The target is D-aminoacyl-tRNA deacylase from Persephonella marina.

Target sequence: MIAVIQRVNRSYVEVDGKVVGEIGKGLNILLGVVKGDTEEDIDKLIKKIPFLRIFEDENGKMNLSVIDIKGEALVISQFTLAGSVKKGRRPSFDNAEEPERAKELYQRFVERLSEYIPVKTGVFAAHMKVFIENDGPVTFIIDSKAL

Starting nanobody (VHH), numbered sequentially along the chain: QVQLVESGGGLVQAGGSLRLSCAASGRTRNLQLMGWFRQAPGKEREIVGAIRLSDRSTYYADSVRGRVTISRDYAQNTVYLQMNSLKPEDTAVYYCAATYANNNIYYLYEGQFFYWGQGTQVTVSS

The two are predicted to dock like this:
Amino acid sequence: MIAVIQRVNRSYVEVDGKVVGEIGKGLNILLGVVKGDTEEDIDKLIKKIPFLRIFEDENGKMNLSVIDIKGEALVISQFTLAGSVKKGRRPSFDNAEEPERAKELYQRFVERLSEYIPVKTGVFAAHMKVFIENDGPVTFIIDSKAL
Amino acid sequence: QVQLVESGGGLVQAGGSLRLSCAASGRTRNLQLMGWFRQAPGKEREIVGAIRLSDRSTYYADSVRGRVTISRDYAQNTVYLQMNSLKPEDTAVYYCAATYANNNIYYLYEGQFFYWGQGTQVTVSS
Repeated sequence: MIAVIQRVNRSYVEVDGKVVGEIGKGLNILLGVVKGDTEEDIDKLIKKIPFLRIFEDENGKMNLSVIDIKGEALVISQFTLAGSVKKGRRPSFDNAEEPERAKELYQRFVERLSEYIPVKTGVFAAHMKVFIENDGPVTFIIDSKAL
Repeated sequence: QVQLVESGGGLVQAGGSLRLSCAASGRTRNLQLMGWFRQAPGKEREIVGAIRLSDRSTYYADSVRGRVTISRDYAQNTVYLQMNSLKPEDTAVYYCAATYANNNIYYLYEGQFFYWGQGTQVTVSS
């Protein structure tokens, strides 16, 4: 399971010209579900993400987690994170999980993360415009299989 | 792993009232929103309204505003839809839905709800 995590001052998602999810200071999370992902992959991500020390303290040092700052998460499904361009210029998505299983694991991830911080979402498999005010910038890619 | 069970549907005369119930069971502790949706024959499923479980703030669609009330029985994990002044156009299957997402209740899509009941038929005769 792949998460792209960005520190934001603001992030929001539009569907059909309407803002359906919006956060202030916190994390924008793009989540890709890979074939063979399970609850174990969610566990590995949840042990890390809410506790990442990527917010600045009073001395300007990255010592605070999203929990410490009482921040929020915007969680967006992004199947293209399972994509590959290793074999030409046309992306391959053969490693992306099938939509119903991917939706189930995405929803389980949101459930688990909501135990720590407020979570907002887009609309699964919709055409979305995601607006990300990356603060820093600060971006991390976490692969549950590499943990 | 939330199960939602609707009850209270049936046949009612125009101008009448019904109270629908949605009992939630399973992993309900961190549910944030519950909503009511309806689908009339040959139409798309539409939101009727929603409640934020933490503070009981509510949203109602314009088509039902002033005629419906959503309430929560905190002790029983049950959400109610009180419908008054029913019209034949209120005839639909009514669905209860729930989510862990803490989105704004004024801009909800059905795709933000994770769990759905089987639905209950409401029929309003003229």

All structures and binding outcomes here are computed predictions, and none has been tested by experiment.

The first step makes two changes to the binder, N30S+F114Y. N30 in CDR1 grazes target S114 and E115, while F114 in CDR3 rests against target Q107 and V110, all helical residues. The variant is predicted to bind worse than the starting design, which remains the reference. S30 reaches only E115, and Y114 has the same partners as the phenylalanine. Either the shorter serine or an added hydroxyl near a nonpolar valine could be responsible.

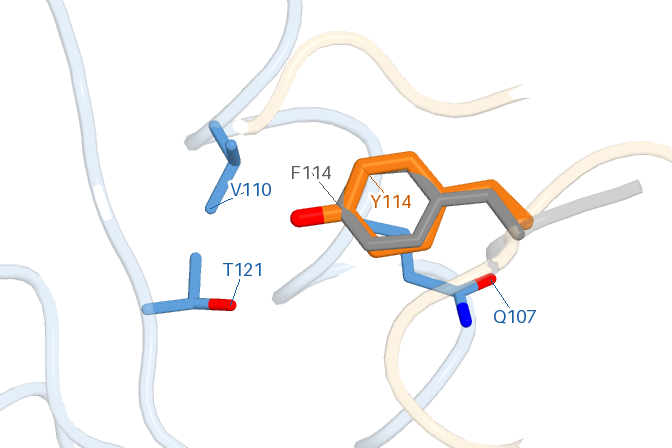
F114Y beside target Q107, V110 and T121, with the old side chain gray, the new one orange and target residues blue. In every panel, a dashed line is a polar contact in that particular model; the discussion ignores those that don't recur across predictions.

Step 2 is Y109I in CDR3. The tyrosine lies against target V15, V20 and V123 and hydrogen-bonds to D16 and the V15 backbone. This change is expected to enhance affinity, and it enters the reference. I109 contacts only V123, which binder Q112 stops touching. The shrinking contacts do not explain the gain, although a compact aliphatic side chain may suit this cluster of valines better than a large ring with a polar tip.

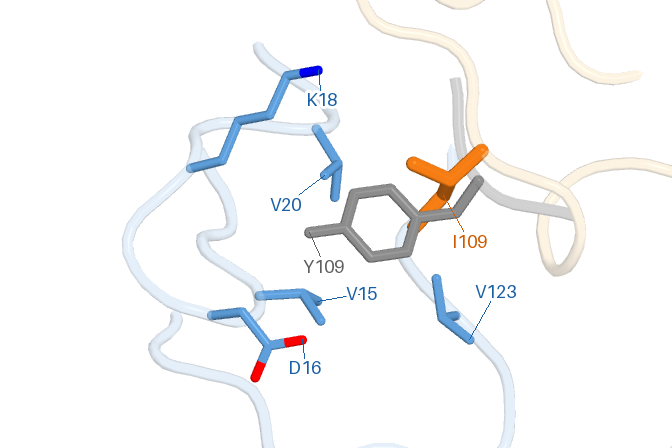
Y109I with target V15, D16, K18, V20 and V123.

Step 3 combines R27V+F114W. In CDR1, R27 forms salt bridges with target E111 and E115, though it also sits near the positively charged R108. Binder F114 covers target Q107 and V110. The pair is expected to reduce affinity and is dropped. W114 keeps both partners, but V27 makes no lasting contact, and binder Y100 loses its hydrogen bond to target E111. Lost charge pairing is a plausible cause, as is the bulk of tryptophan.

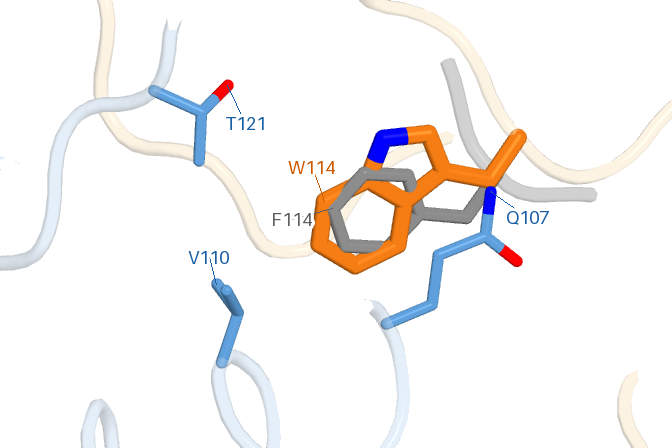
F114W with target Q107, V110 and T121.

In step 4, N102W+N103E replaces adjacent CDR3 asparagines that lie along the target's strands. N102 makes a main-chain hydrogen bond with target V119, and N103 bonds to the backbone of V20 and T121 while leaning on K120. The variant is predicted to bind far worse and is discarded. It has no reliable modelled pose, so new contacts cannot be assigned. Tryptophan may crowd the strand, and glutamate lacks the side-chain amide with which asparagine donates hydrogen bonds.

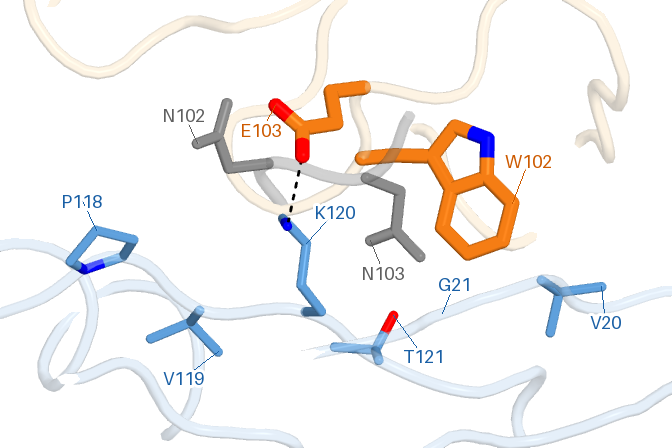
N102W+N103E with target V20, G21, P118, V119, K120 and T121.

Step 5 tests N102R alone, at the residue whose backbone pairs with target V119. The change is expected to reduce affinity sharply, so N102 stays. R102 preserves the backbone bond, leaving the loss unexplained by contacts. A long, positive side chain may be hard to accommodate near target P118 and K120.

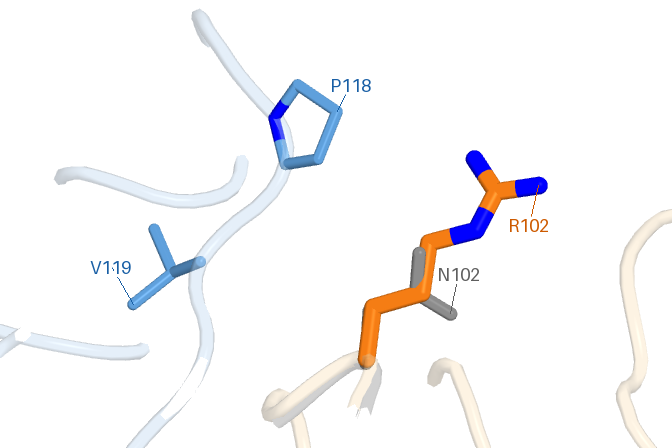
N102R with target P118 and V119.

Step 6 introduces Q32H in CDR1, where the glutamine has no persistent contact with the target. The design is predicted to bind worse, and the reference is unchanged. H32 just brushes target S114, a contact that offers no clear reason for the decline.

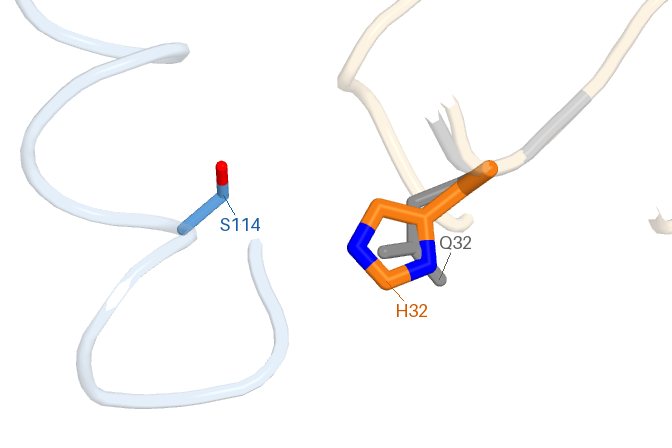
Q32H with target S114.

Step 7 applies Q32H+Y107Q. Binder Q32 makes no lasting target contact, and Y107 in CDR3 rests on target K18. Together the changes are expected to enhance affinity, and both join the reference. H32 again brushes target S114. The binder's new Q107 lies against target V19 and V20 and hydrogen-bonds to E22, while binder N104 gains a hydrogen bond to target K120. Since Q32H alone is unfavorable, the benefit appears to depend on Y107Q, whose slimmer, flexible side chain may let the loop settle along the strand.

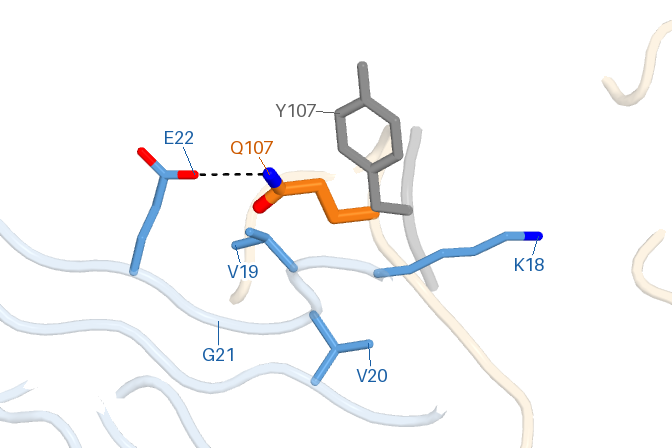
Y107Q with target K18, V19, V20, G21 and E22.

Step 8 alters CDR3 with A101Y+Q112L. A101 sits against target T121, and Q112 hydrogen-bonds to the backbone of target V20 and T121. The result is predicted to bind much worse and is set aside. No dependable pose emerges. Tyrosine may not fit the space that alanine occupies, and a leucine side chain cannot form the glutamine's hydrogen bonds, so either could be at fault.

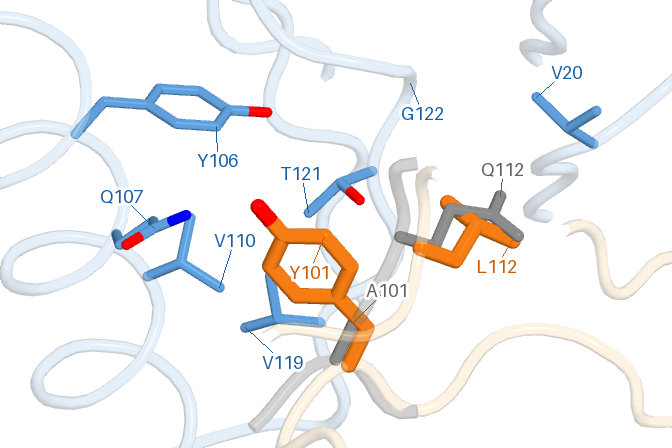
A101Y+Q112L with target V20, Y106, Q107, V110, V119, T121 and G122.

Step 9 is N103D+I109L. In the current reference, N103 bonds to the backbone of target V20 and T121 and touches K120, while I109 contacts target V20 and V123. These changes are expected to reduce affinity greatly, and neither is kept. D103 trades the backbone bonds for a salt bridge with K120, and L109 extends its packing to V15. Elsewhere, binder Q1, R27 and N102 gain polar contacts with target E111, E115 and T121, respectively. Binder N104 loses target K120, however, and binder Q107 leaves target V19 and V20. The new contacts probably cannot replace those of the N103 amide, though the leucine may also contribute.

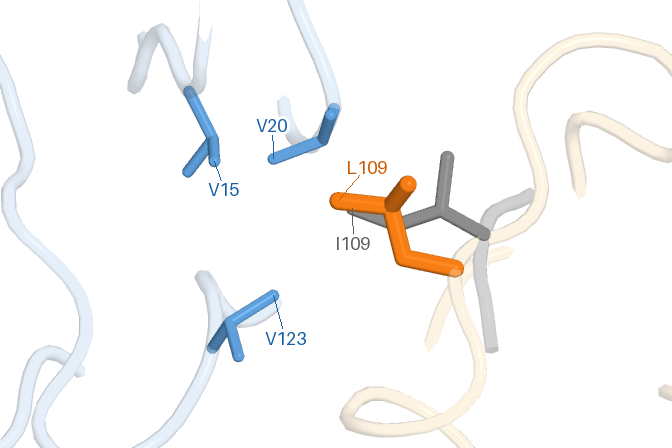
I109L with target V15, V20 and V123.

Step 10, N103F+Q112P, replaces the binder amides that each bond to the backbone of target V20 and T121. Far worse binding is predicted, and the reference stands. The variant cannot be placed on the target with confidence. Neither new side chain can hydrogen-bond as an amide does, and proline may also distort CDR3.

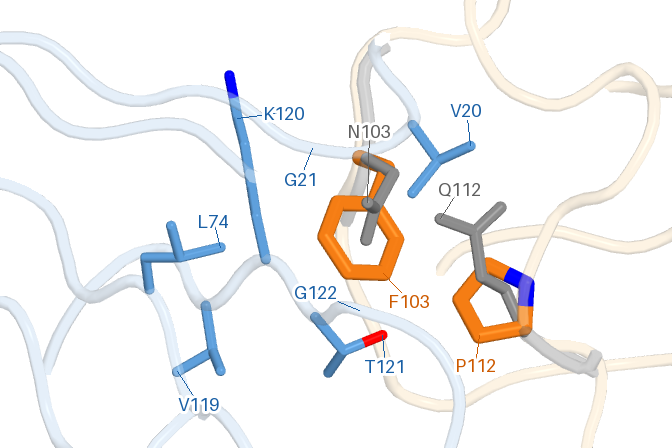
N103F+Q112P laid onto the reference pose, with target V20, G21, L74, V119, K120, T121 and G122.

Step 11 returns to the binder's backbone partner of target V119 with N102D. Predicted affinity is essentially unchanged, and N102 is retained. D102 holds the backbone bond, although binder N104 loses its bond to target K120 and binder Q107 its packing on target V19 and V20. Those contacts may therefore matter only modestly. Alongside the arginine and tryptophan variants, this suggests that position 102 needs a small side chain, which can be neutral or acidic.

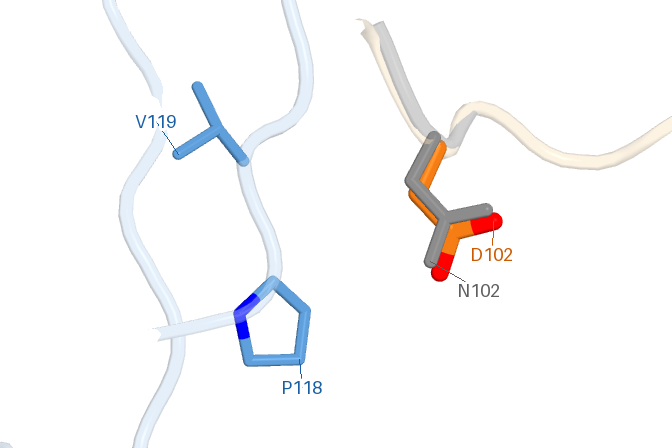
N102D with target P118 and V119.

In step 12, the changes are H32Y+F114T. Binder H32 lightly touches target S114, and binder F114 spans target Q107 and V110. The variant is predicted to bind far worse and is not carried forward. Y32 still only grazes the serine, while T114 keeps target Q107 but loses V110. Binder N104 and Q107 also lose contact with target K120 and V20, respectively. Reduced nonpolar coverage of the helix is a likely factor, but it cannot be separated from the larger ring at position 32.

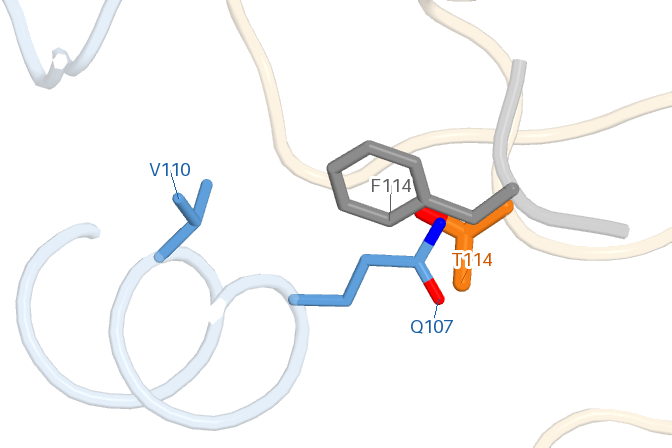
F114T with target Q107 and V110.

Step 13 pairs R29H+N104E. R29 in CDR1 has only a glancing contact with target E115, and N104 in CDR3 hydrogen-bonds to target K120. The design is predicted to bind about as well as the reference, which stays in place. H29 makes no stable contact, and E104 forms a salt bridge with K120. That bridge may be worth little more than the hydrogen bond it replaces, or the two changes may offset each other.

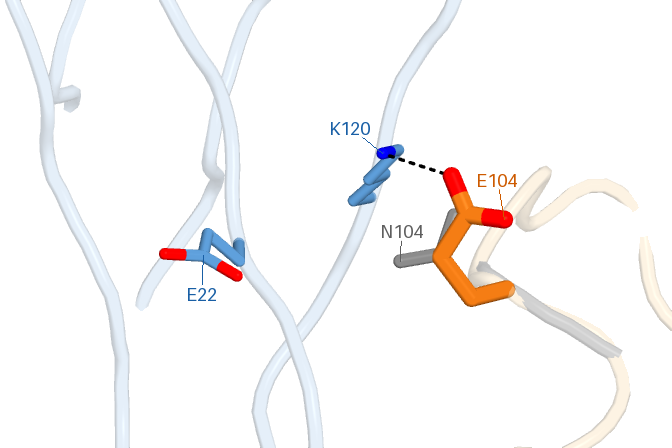
N104E with target E22 and K120.

Step 14 makes R27V+F114V. Here binder R27 pairs with target E111 near R108, and binder F114 lies over target Q107 and V110. The combination is expected to reduce affinity and is dropped. V27 has no lasting contact, and V114 reaches only target Q107. Binder R29 takes over the E111 salt bridge and rests on E115, but comes close to the like-charged target R112. Binder Y100 and N104 lose their hydrogen bonds to target E111 and K120, respectively. R29 seemingly cannot make up for the combined loss of R27 and the aromatic ring.

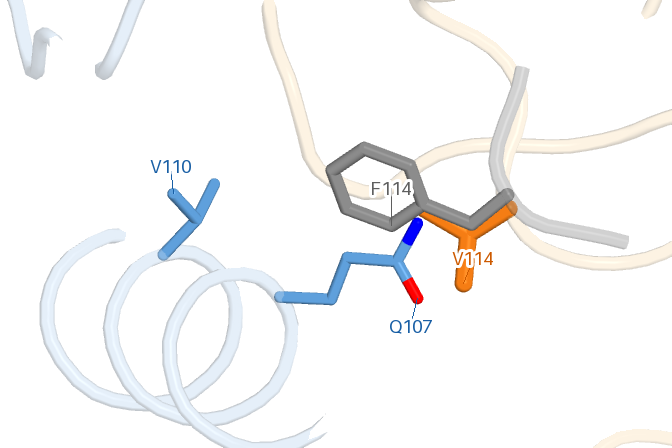
F114V with target Q107 and V110.

Step 15 changes CDR3 by Y100S+Y115F. Y100 both touches and hydrogen-bonds to target E111, whereas Y115 has no persistent target contact. This variant is predicted to bind better and becomes the reference. S100 still touches E111 without the hydrogen bond, and F115 remains away from the target. In CDR1, R27 now packs against target R108, and N30 against target E111 and E115. Removing the ring at position 100 may let CDR1 approach the helix, although an indirect effect of Y115F is also possible.

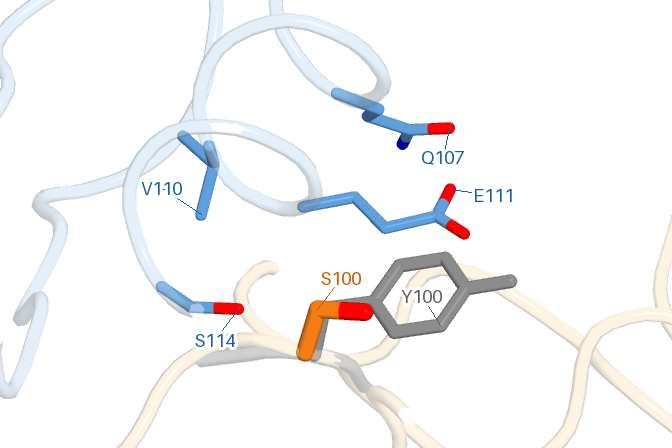
Y100S with target Q107, V110, E111 and S114.

The best design overall carries Q32H+Y100S+Y107Q+Y109I+Y115F and is predicted to bind far better than the starting nanobody. In its confidently modelled interface, binder N30 and H32 also hydrogen-bond to target E115 and S114, respectively.

Final sequence: QVQLVESGGGLVQAGGSLRLSCAASGRTRNLHLMGWFRQAPGKEREIVGAIRLSDRSTYYADSVRGRVTISRDYAQNTVYLQMNSLKPEDTAVYYCAATSANNNIYQLIEGQFFFWGQGTQVTVSS

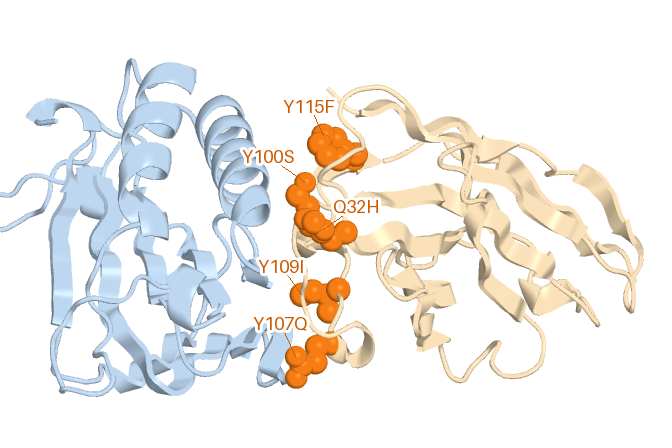
The final complex, with the target pale blue, the binder pale orange and side chains that differ from the start as orange spheres.

The predictions favor a binder that spans the target's strands and the neighboring helix. On the strands, they favor amides at binder positions 103 and 112 to bond with the backbone of target V20 and T121, a small residue at 102 to pair with target V119, and alanine retained at 101. Glutamine at binder 107 suits target V19, V20 and E22, and isoleucine at 109 suits target V20 and V123. Position 104 appears to accept an amide or an acid opposite target K120.

On the helix, the predictions favor phenylalanine at binder 114 over target Q107 and V110, arginine at 27 beside target E111, and serine at 100, with the polar N30 and H32 reaching the helix from CDR1. They disfavor arginine at 102, bulky residues at 101 to 103, and replacing the amides at 103 and 112, even in exchange for a salt bridge. Most of these preferences rest on paired changes, so the role of each single residue remains an inference.